# Nanobody mutations against Anaerovibrio slackiae Cas2

Target, the CRISPR-associated endoribonuclease Cas2 from Anaerovibrio slackiae: MKYLICYDVSSDKCRRRIAKYLESFAYRMQYSVFMAQCTSEQIEKVKNKLFCLGNGQADIILTIVPLCQSCEAKMWQFGKPMEVAPICVIA

Starting binder, a 115-residue nanobody (VHH): QVQLQESGGGLVQAGGSLRLSCAVSGIAAGDYAGYWYRQAPGKQRELVAIIRLNDRPYYADSAKGRFTISRDNTKNTVYLQMDNLKPEDTAVYYCNAFYDYDDYWGQGTQVTVSS

The site on the target comprised helix residues R17, K20, Y21, E23, S24, K49 and L53, strand residues Y27 and R28, and loop residues F25, A26 and E83. Numbering is sequential along each chain and follows no antibody scheme.

All structures and outcomes here were computed, so experiments might show something different. Each candidate was made from and compared with the template, meaning the best design up to that point.

## 1. A29S/R52N/N54Q

Carrying A29S in CDR1 and R52N/N54Q in CDR2, the predicted complex appeared less stable than that of the template, here the starting design. Neither binder could be placed reliably on the target, so contacts offered no explanation. The mutations removed a positive charge and added small amounts of bulk elsewhere, but their separate effects were unknown. None was kept.

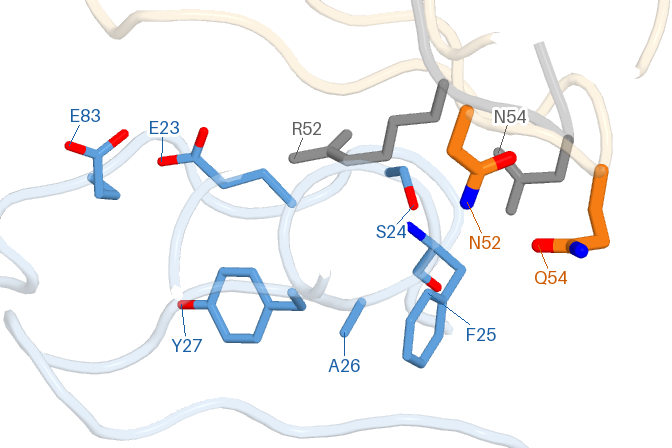
R52N/N54Q with target E23, S24, Y27 and E83, showing old side chains in gray, new ones in orange and target residues in blue. Only one of the repeated predictions is pictured each time, with dashes for its possible hydrogen bonds; the text counts only contacts that most of the models share.

## 2. A33L

With A33L included, the binder was expected to underperform the template. The mutation replaced a methyl group in CDR1 with a larger, branched side chain. The binding geometry was uncertain both before and after, which left the cause open, and alanine stayed.

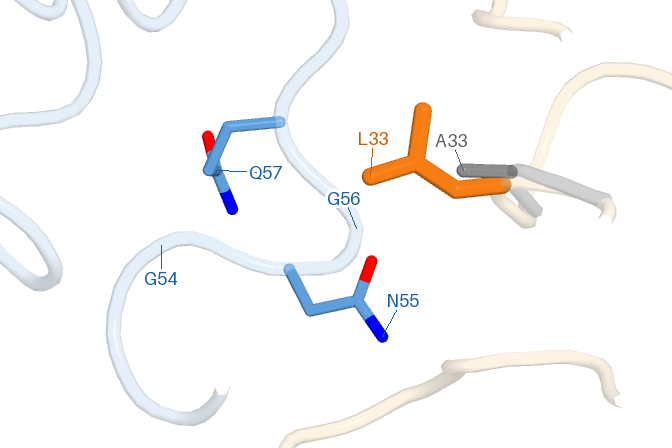
A33L with target G54, N55, G56 and Q57, the old binder laid onto the new pose.

## 3. Y101L

Per the model, binding after Y101L moved upward relative to the template. With tyrosine at this CDR3 position, the binder had lacked a dependable placement. Leucine now settled against target Y21, K49 and L53, while its backbone hydrogen-bonded to target R17.

An aromatic ring, a leucine and the hydrocarbon stem of a lysine make a largely nonpolar patch, which probably accommodated leucine more easily than the longer, more rigid tyrosine. This candidate became the template.

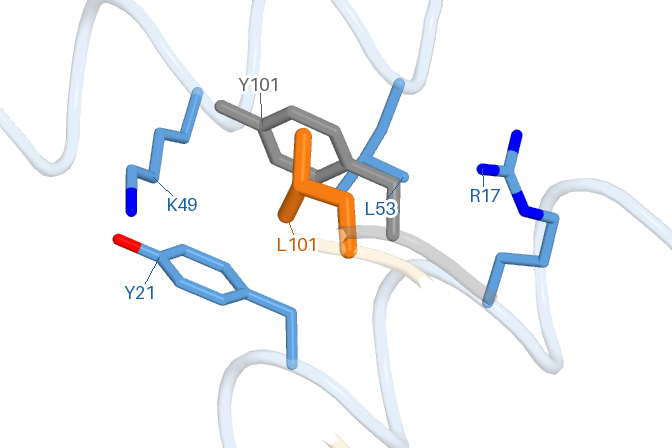
Y101L with target R17, Y21, K49 and L53.

## 4. R52K

Carrying R52K, the modelled complex appeared more stable than the template's. In CDR2, arginine had hydrogen-bonded to the backbone of target E23 and A26, formed a salt bridge with E83 and rested against S24, F25 and Y27. Lysine preserved all of this except the contact with F25. Nearby, binder R56 lost its hydrogen bond to target Y27.

The contacts alone did not explain the gain, although lysine's compact charged tip may have fitted among the backbone oxygens better than arginine's broad one. R52K was carried forward.

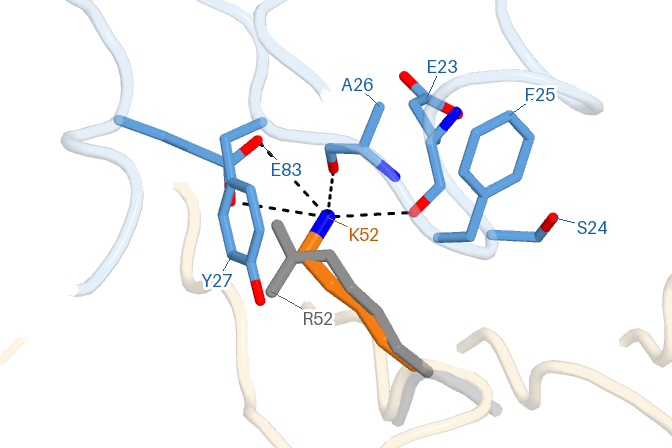
R52K with target E23, S24, F25, A26, Y27 and E83.

## 5. Y35F/K52G/N54D

With Y35F/K52G/N54D included, the binder was predicted to fall far short of the template. Binder Y35 had lain against target K20 and hydrogen-bonded to its backbone, binder K52 had held target E23, A26 and E83, and binder N54 had hydrogen-bonded to target Y27. After the mutations, no trustworthy arrangement of the complex emerged.

Glycine removed the lysine side chain entirely, and aspartate added negative charge to a loop facing target glutamates. Either could have hurt, but this candidate could not separate the three mutations. The template was unchanged.

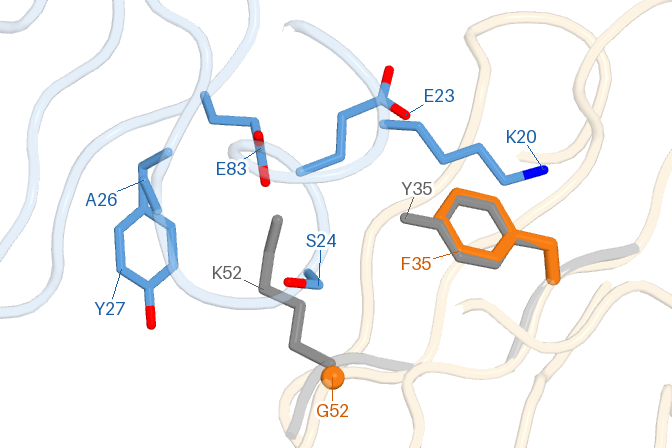
Y35F/K52G with target K20, E23, A26, Y27 and E83, the variant laid onto the earlier design's pose.

## 6. Y35F

Computed binding after Y35F alone rose above the template's. Losing the hydroxyl cost this CDR1 residue its hydrogen bond to the backbone of target K20, but the ring stayed against K20 and also met target E23. The bond may have been worth less than the cost of taking the hydroxyl out of water.

Y35F was kept. Its result also suggested that the previous candidate had suffered from one or both CDR2 mutations.

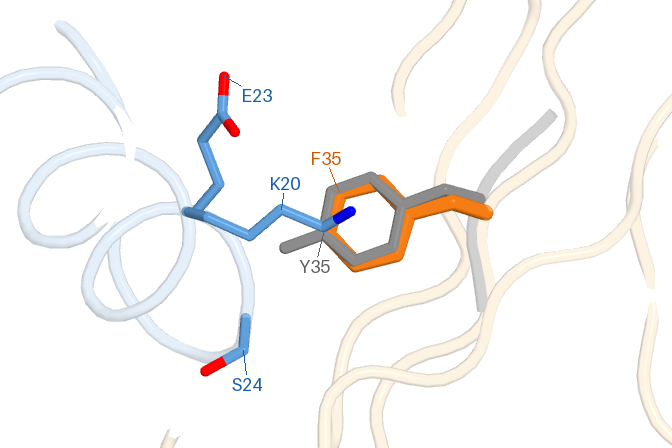
Y35F with target K20, E23 and S24.

## 7. A28S/R56S/Y58K

Carrying A28S/R56S/Y58K, the complex was predicted to be more stable than the template's. Binder position 28, in CDR1, made no consistent contact in either form. In CDR2, shortening R56 to serine preserved contact with target Y27 and gave up target P86. Binder Y58 had simply leaned on target E83, whereas lysine formed salt bridges with both E23 and E83, despite sitting near the like charge of target R28. Binder K52 also gained a salt bridge to E23.

Better charge pairing with the glutamates was a plausible cause, though no mutation was tested alone. All three entered the template.

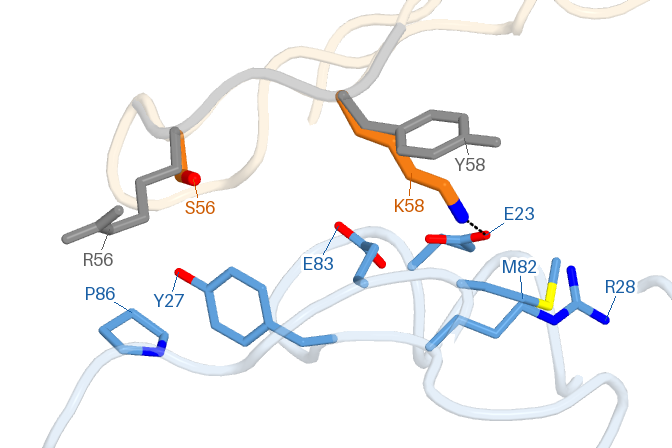
R56S/Y58K with target E23, Y27, R28, E83 and P86.

## 8. S56M

With S56M included, the binder was expected to track the template closely. Serine had sat against target Y27, while the longer methionine only grazed Y27 and P86. The added hydrophobic surface apparently found no pocket to fill, and serine was retained.

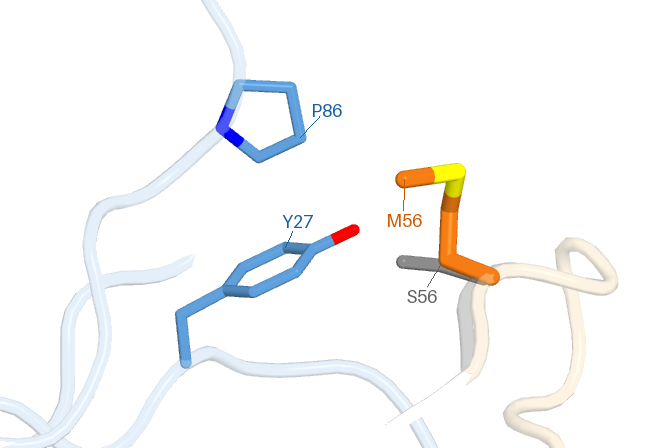
S56M with target Y27 and P86.

## 9. F35S

Per the model, binding after F35S dropped far below the template's. Phenylalanine had pressed against target K20, which serine scarcely reached. Both tyrosine and phenylalanine had maintained that contact, suggesting that the position needed enough bulk to cover the lysine's hydrocarbon stem. F35 stayed in the binder.

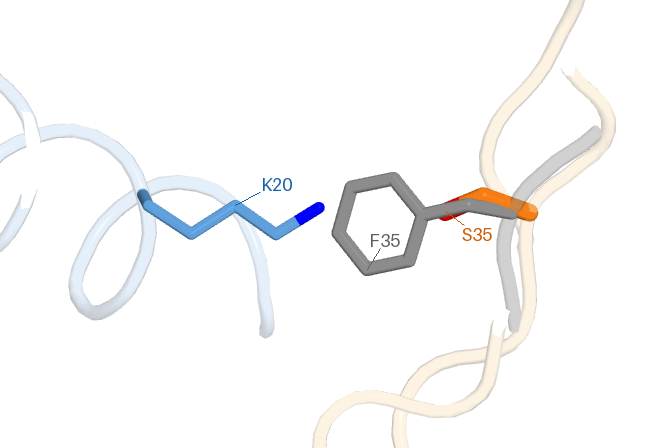
F35S with target K20, the old binder laid onto the new pose.

## 10. F98Y

Carrying F98Y, the computed complex appeared more stable than the template's. The CDR3 ring remained against target K20 and Y21 and now extended to S24. No hydrogen bond was seen for the new hydroxyl, so the benefit may have come from covering more of the helix while preserving the aromatic contacts. F98Y was adopted.

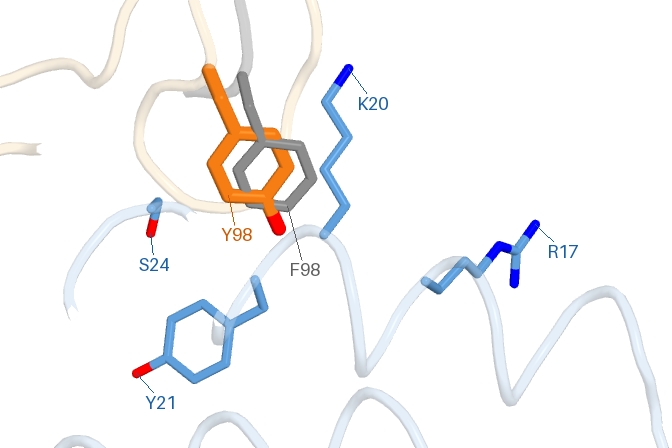
F98Y with target R17, K20, Y21 and S24.

## 11. I50Y

With I50Y included, the binder was predicted to underperform the template by a wide margin. Isoleucine at this CDR2 position had rested on target E23, and with tyrosine the binder could no longer be positioned with confidence. The large ring may have crowded the region where binder K52 and K58 met the target glutamates. The mutation was dropped.

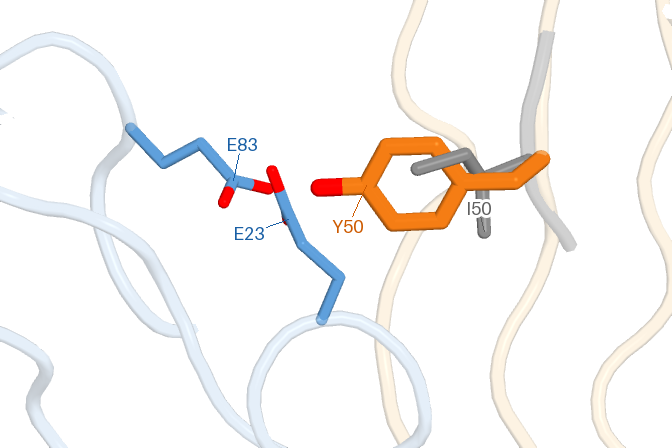
I50Y with target E23 and E83, the variant laid onto the earlier design's pose.

## 12. K52S

Modelled binding after K52S moved sharply downward from the template's. Serine only brushed target S24, giving up lysine's salt bridges to E23 and E83 and its hydrogen bonds to the backbone of E23 and A26. Binder K58 took over those backbone bonds but lost its snug contact with E23, and binder N54 and S56 lost their respective hydrogen bond and packing with target Y27.

The long, positive side chain at 52 thus seemed to organize much of CDR2, a role that the neighboring lysine could not fill. K52 was retained.

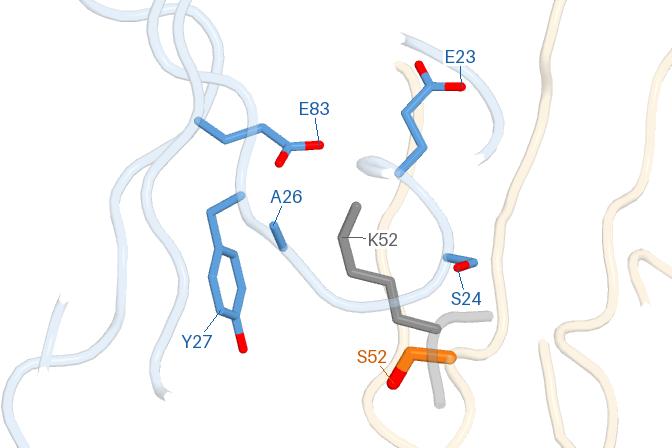
K52S with target E23, S24, A26, Y27 and E83.

## 13. L53P/K58M/Y98I

Carrying L53P/K58M/Y98I, the predicted complex appeared far less stable than the template's. Binder L53 had shared a backbone-to-backbone hydrogen bond with target S24, binder K58 had paired with target E23 and E83, and binder Y98 had covered target K20, Y21 and S24. The candidate had no reliable placement to compare with these.

Proline lacks a backbone NH, methionine a charge and isoleucine a ring, so each mutation could have contributed. None was carried forward.

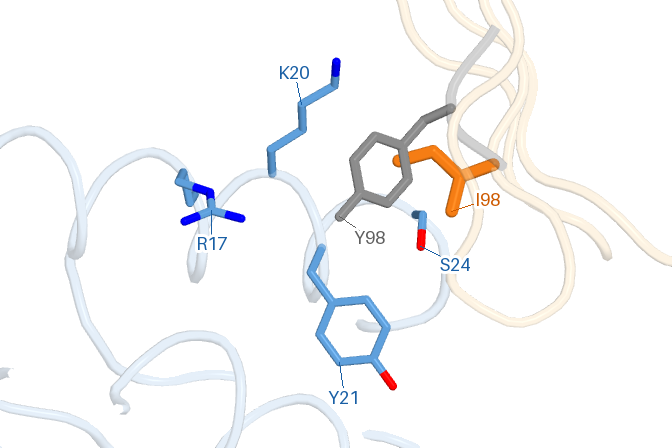
Y98I with target R17, K20, Y21 and S24.

## 14. K52R/L101V/D103S

With K52R/L101V/D103S included, the binder was expected to trail far behind the template. Arginine kept the bonds to target A26 and E83 and touched F25, but lacked lysine's hydrogen bond and salt bridge to E23. Valine met the same target residues as leucine had, Y21, K49 and L53. At binder position 103, in CDR3, a salt bridge to target K20 became a hydrogen bond.

Weaker charge pairing was a reasonable explanation and agreed with the earlier preference for lysine at 52, but the loss could not be divided among the mutations. The template stood.

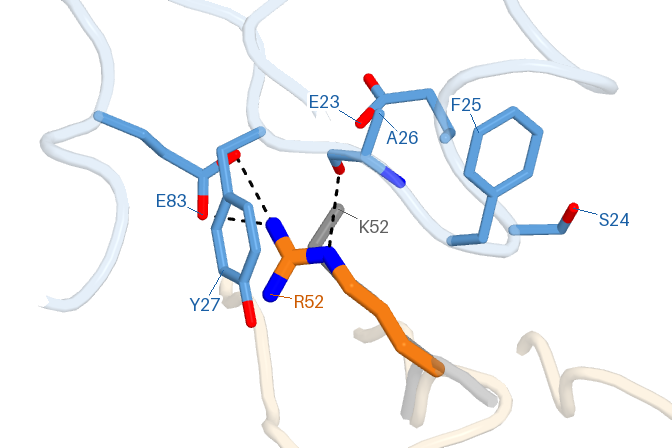
K52R with target E23, S24, F25, A26, Y27 and E83.

## 15. K52L

Per the model, binding after K52L fell steeply relative to the template. Lysine had bonded to the backbone of target E23 and A26 and paired with E23 and E83, whereas leucine left the binder's position uncertain. Leucine offers bulk without a charge or a side-chain hydrogen-bond donor, so, taken with K52S, the result implied that lysine's charged tip mattered. The mutation was discarded.

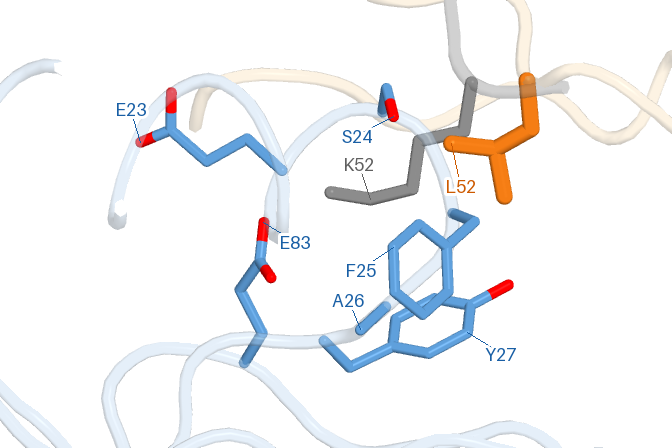
K52L with target E23, S24, F25, A26, Y27 and E83.

## 16. N54P

Carrying N54P, the modelled complex appeared much less stable than the template's. Asparagine had hydrogen-bonded to target Y27, while proline made no lasting contact and the binder shifted on the target. Because proline also restricts the backbone, the cause could have been the missing bond, a distorted CDR2 loop or both. Asparagine stayed.

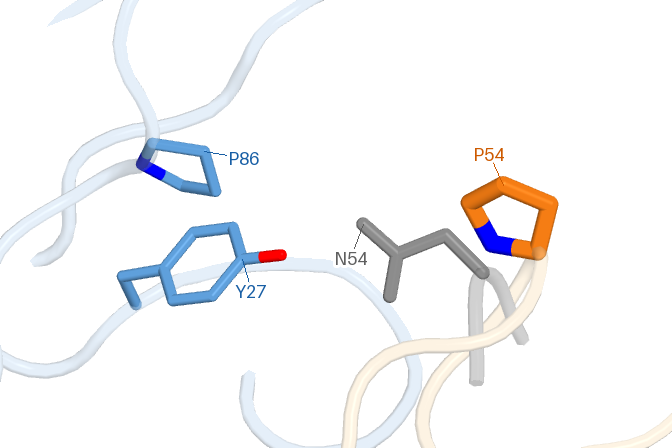
N54P with target Y27 and P86.

## 17. D103T

With D103T included, the binder was predicted to bind far more weakly than the template. Threonine still touched target K20 but could not replace aspartate's salt bridge, and binder Y98 lost contact with target S24. This single mutation pointed to a need for negative charge at 103, consistent with the candidate that had contained D103S. Aspartate was kept.

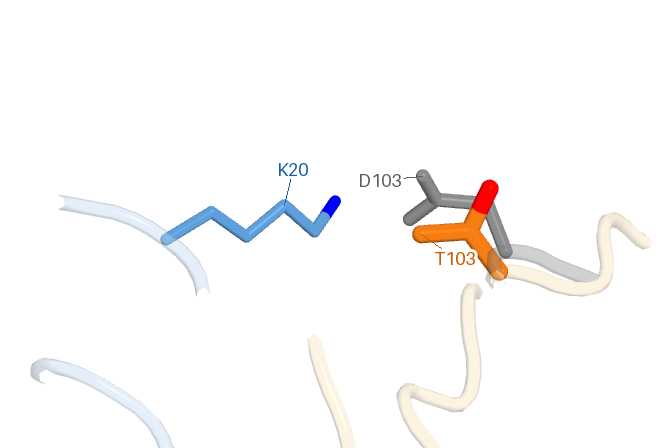
D103T with target K20.

## The resulting design

The best design overall was candidate 10: QVQLQESGGGLVQAGGSLRLSCAVSGISAGDYAGFWYRQAPGKQRELVAIIKLNDSPKYADSAKGRFTISRDNTKNTVYLQMDNLKPEDTAVYYCNAYYDLDDYWGQGTQVTVSS

It carried A28S/Y35F/R52K/R56S/Y58K/F98Y/Y101L and was predicted to bind far better than the starting nanobody, with moderate confidence in the modelled interface.

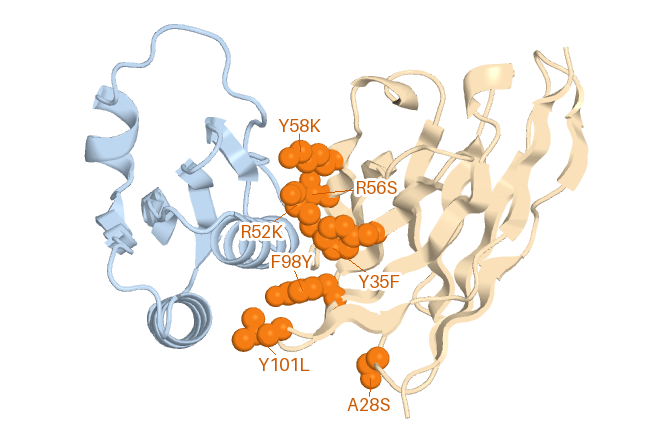
The whole final complex, with the target in pale blue, the binder in pale orange and side chains that differ from the start as orange spheres.

## What this target wants from a binder

In CDR2, the predictions favored positive charge facing target E23 and E83. Lysine at binder position 52 was the clearest case, doing better than arginine and far better than serine or leucine. Lysine at 58 reached the same glutamates, though it was only tested alongside other mutations. Around them, binder I50 rested on target E23, the backbone of binder L53 bonded to target S24, and binder N54 bonded to target Y27. Binder position 56 was more permissive, accepting serine or methionine.

Around target K20, the predictions favored aromatic rings together with polar partners: binder F35 and Y98 for packing, D103 for a salt bridge, and N96 and framework Y37 for hydrogen bonds. At the patch of target Y21, K49 and L53, they favored leucine over tyrosine at binder position 101, with binder D100 pairing with K49. Binder Y37, N96 and D100 were never varied, so their importance remained untested.

The changes to avoid in the binder, according to the predictions, were removing the charge at 52 or 103, shrinking 35 to serine, enlarging 33 to leucine or 50 to tyrosine, and placing proline at 54.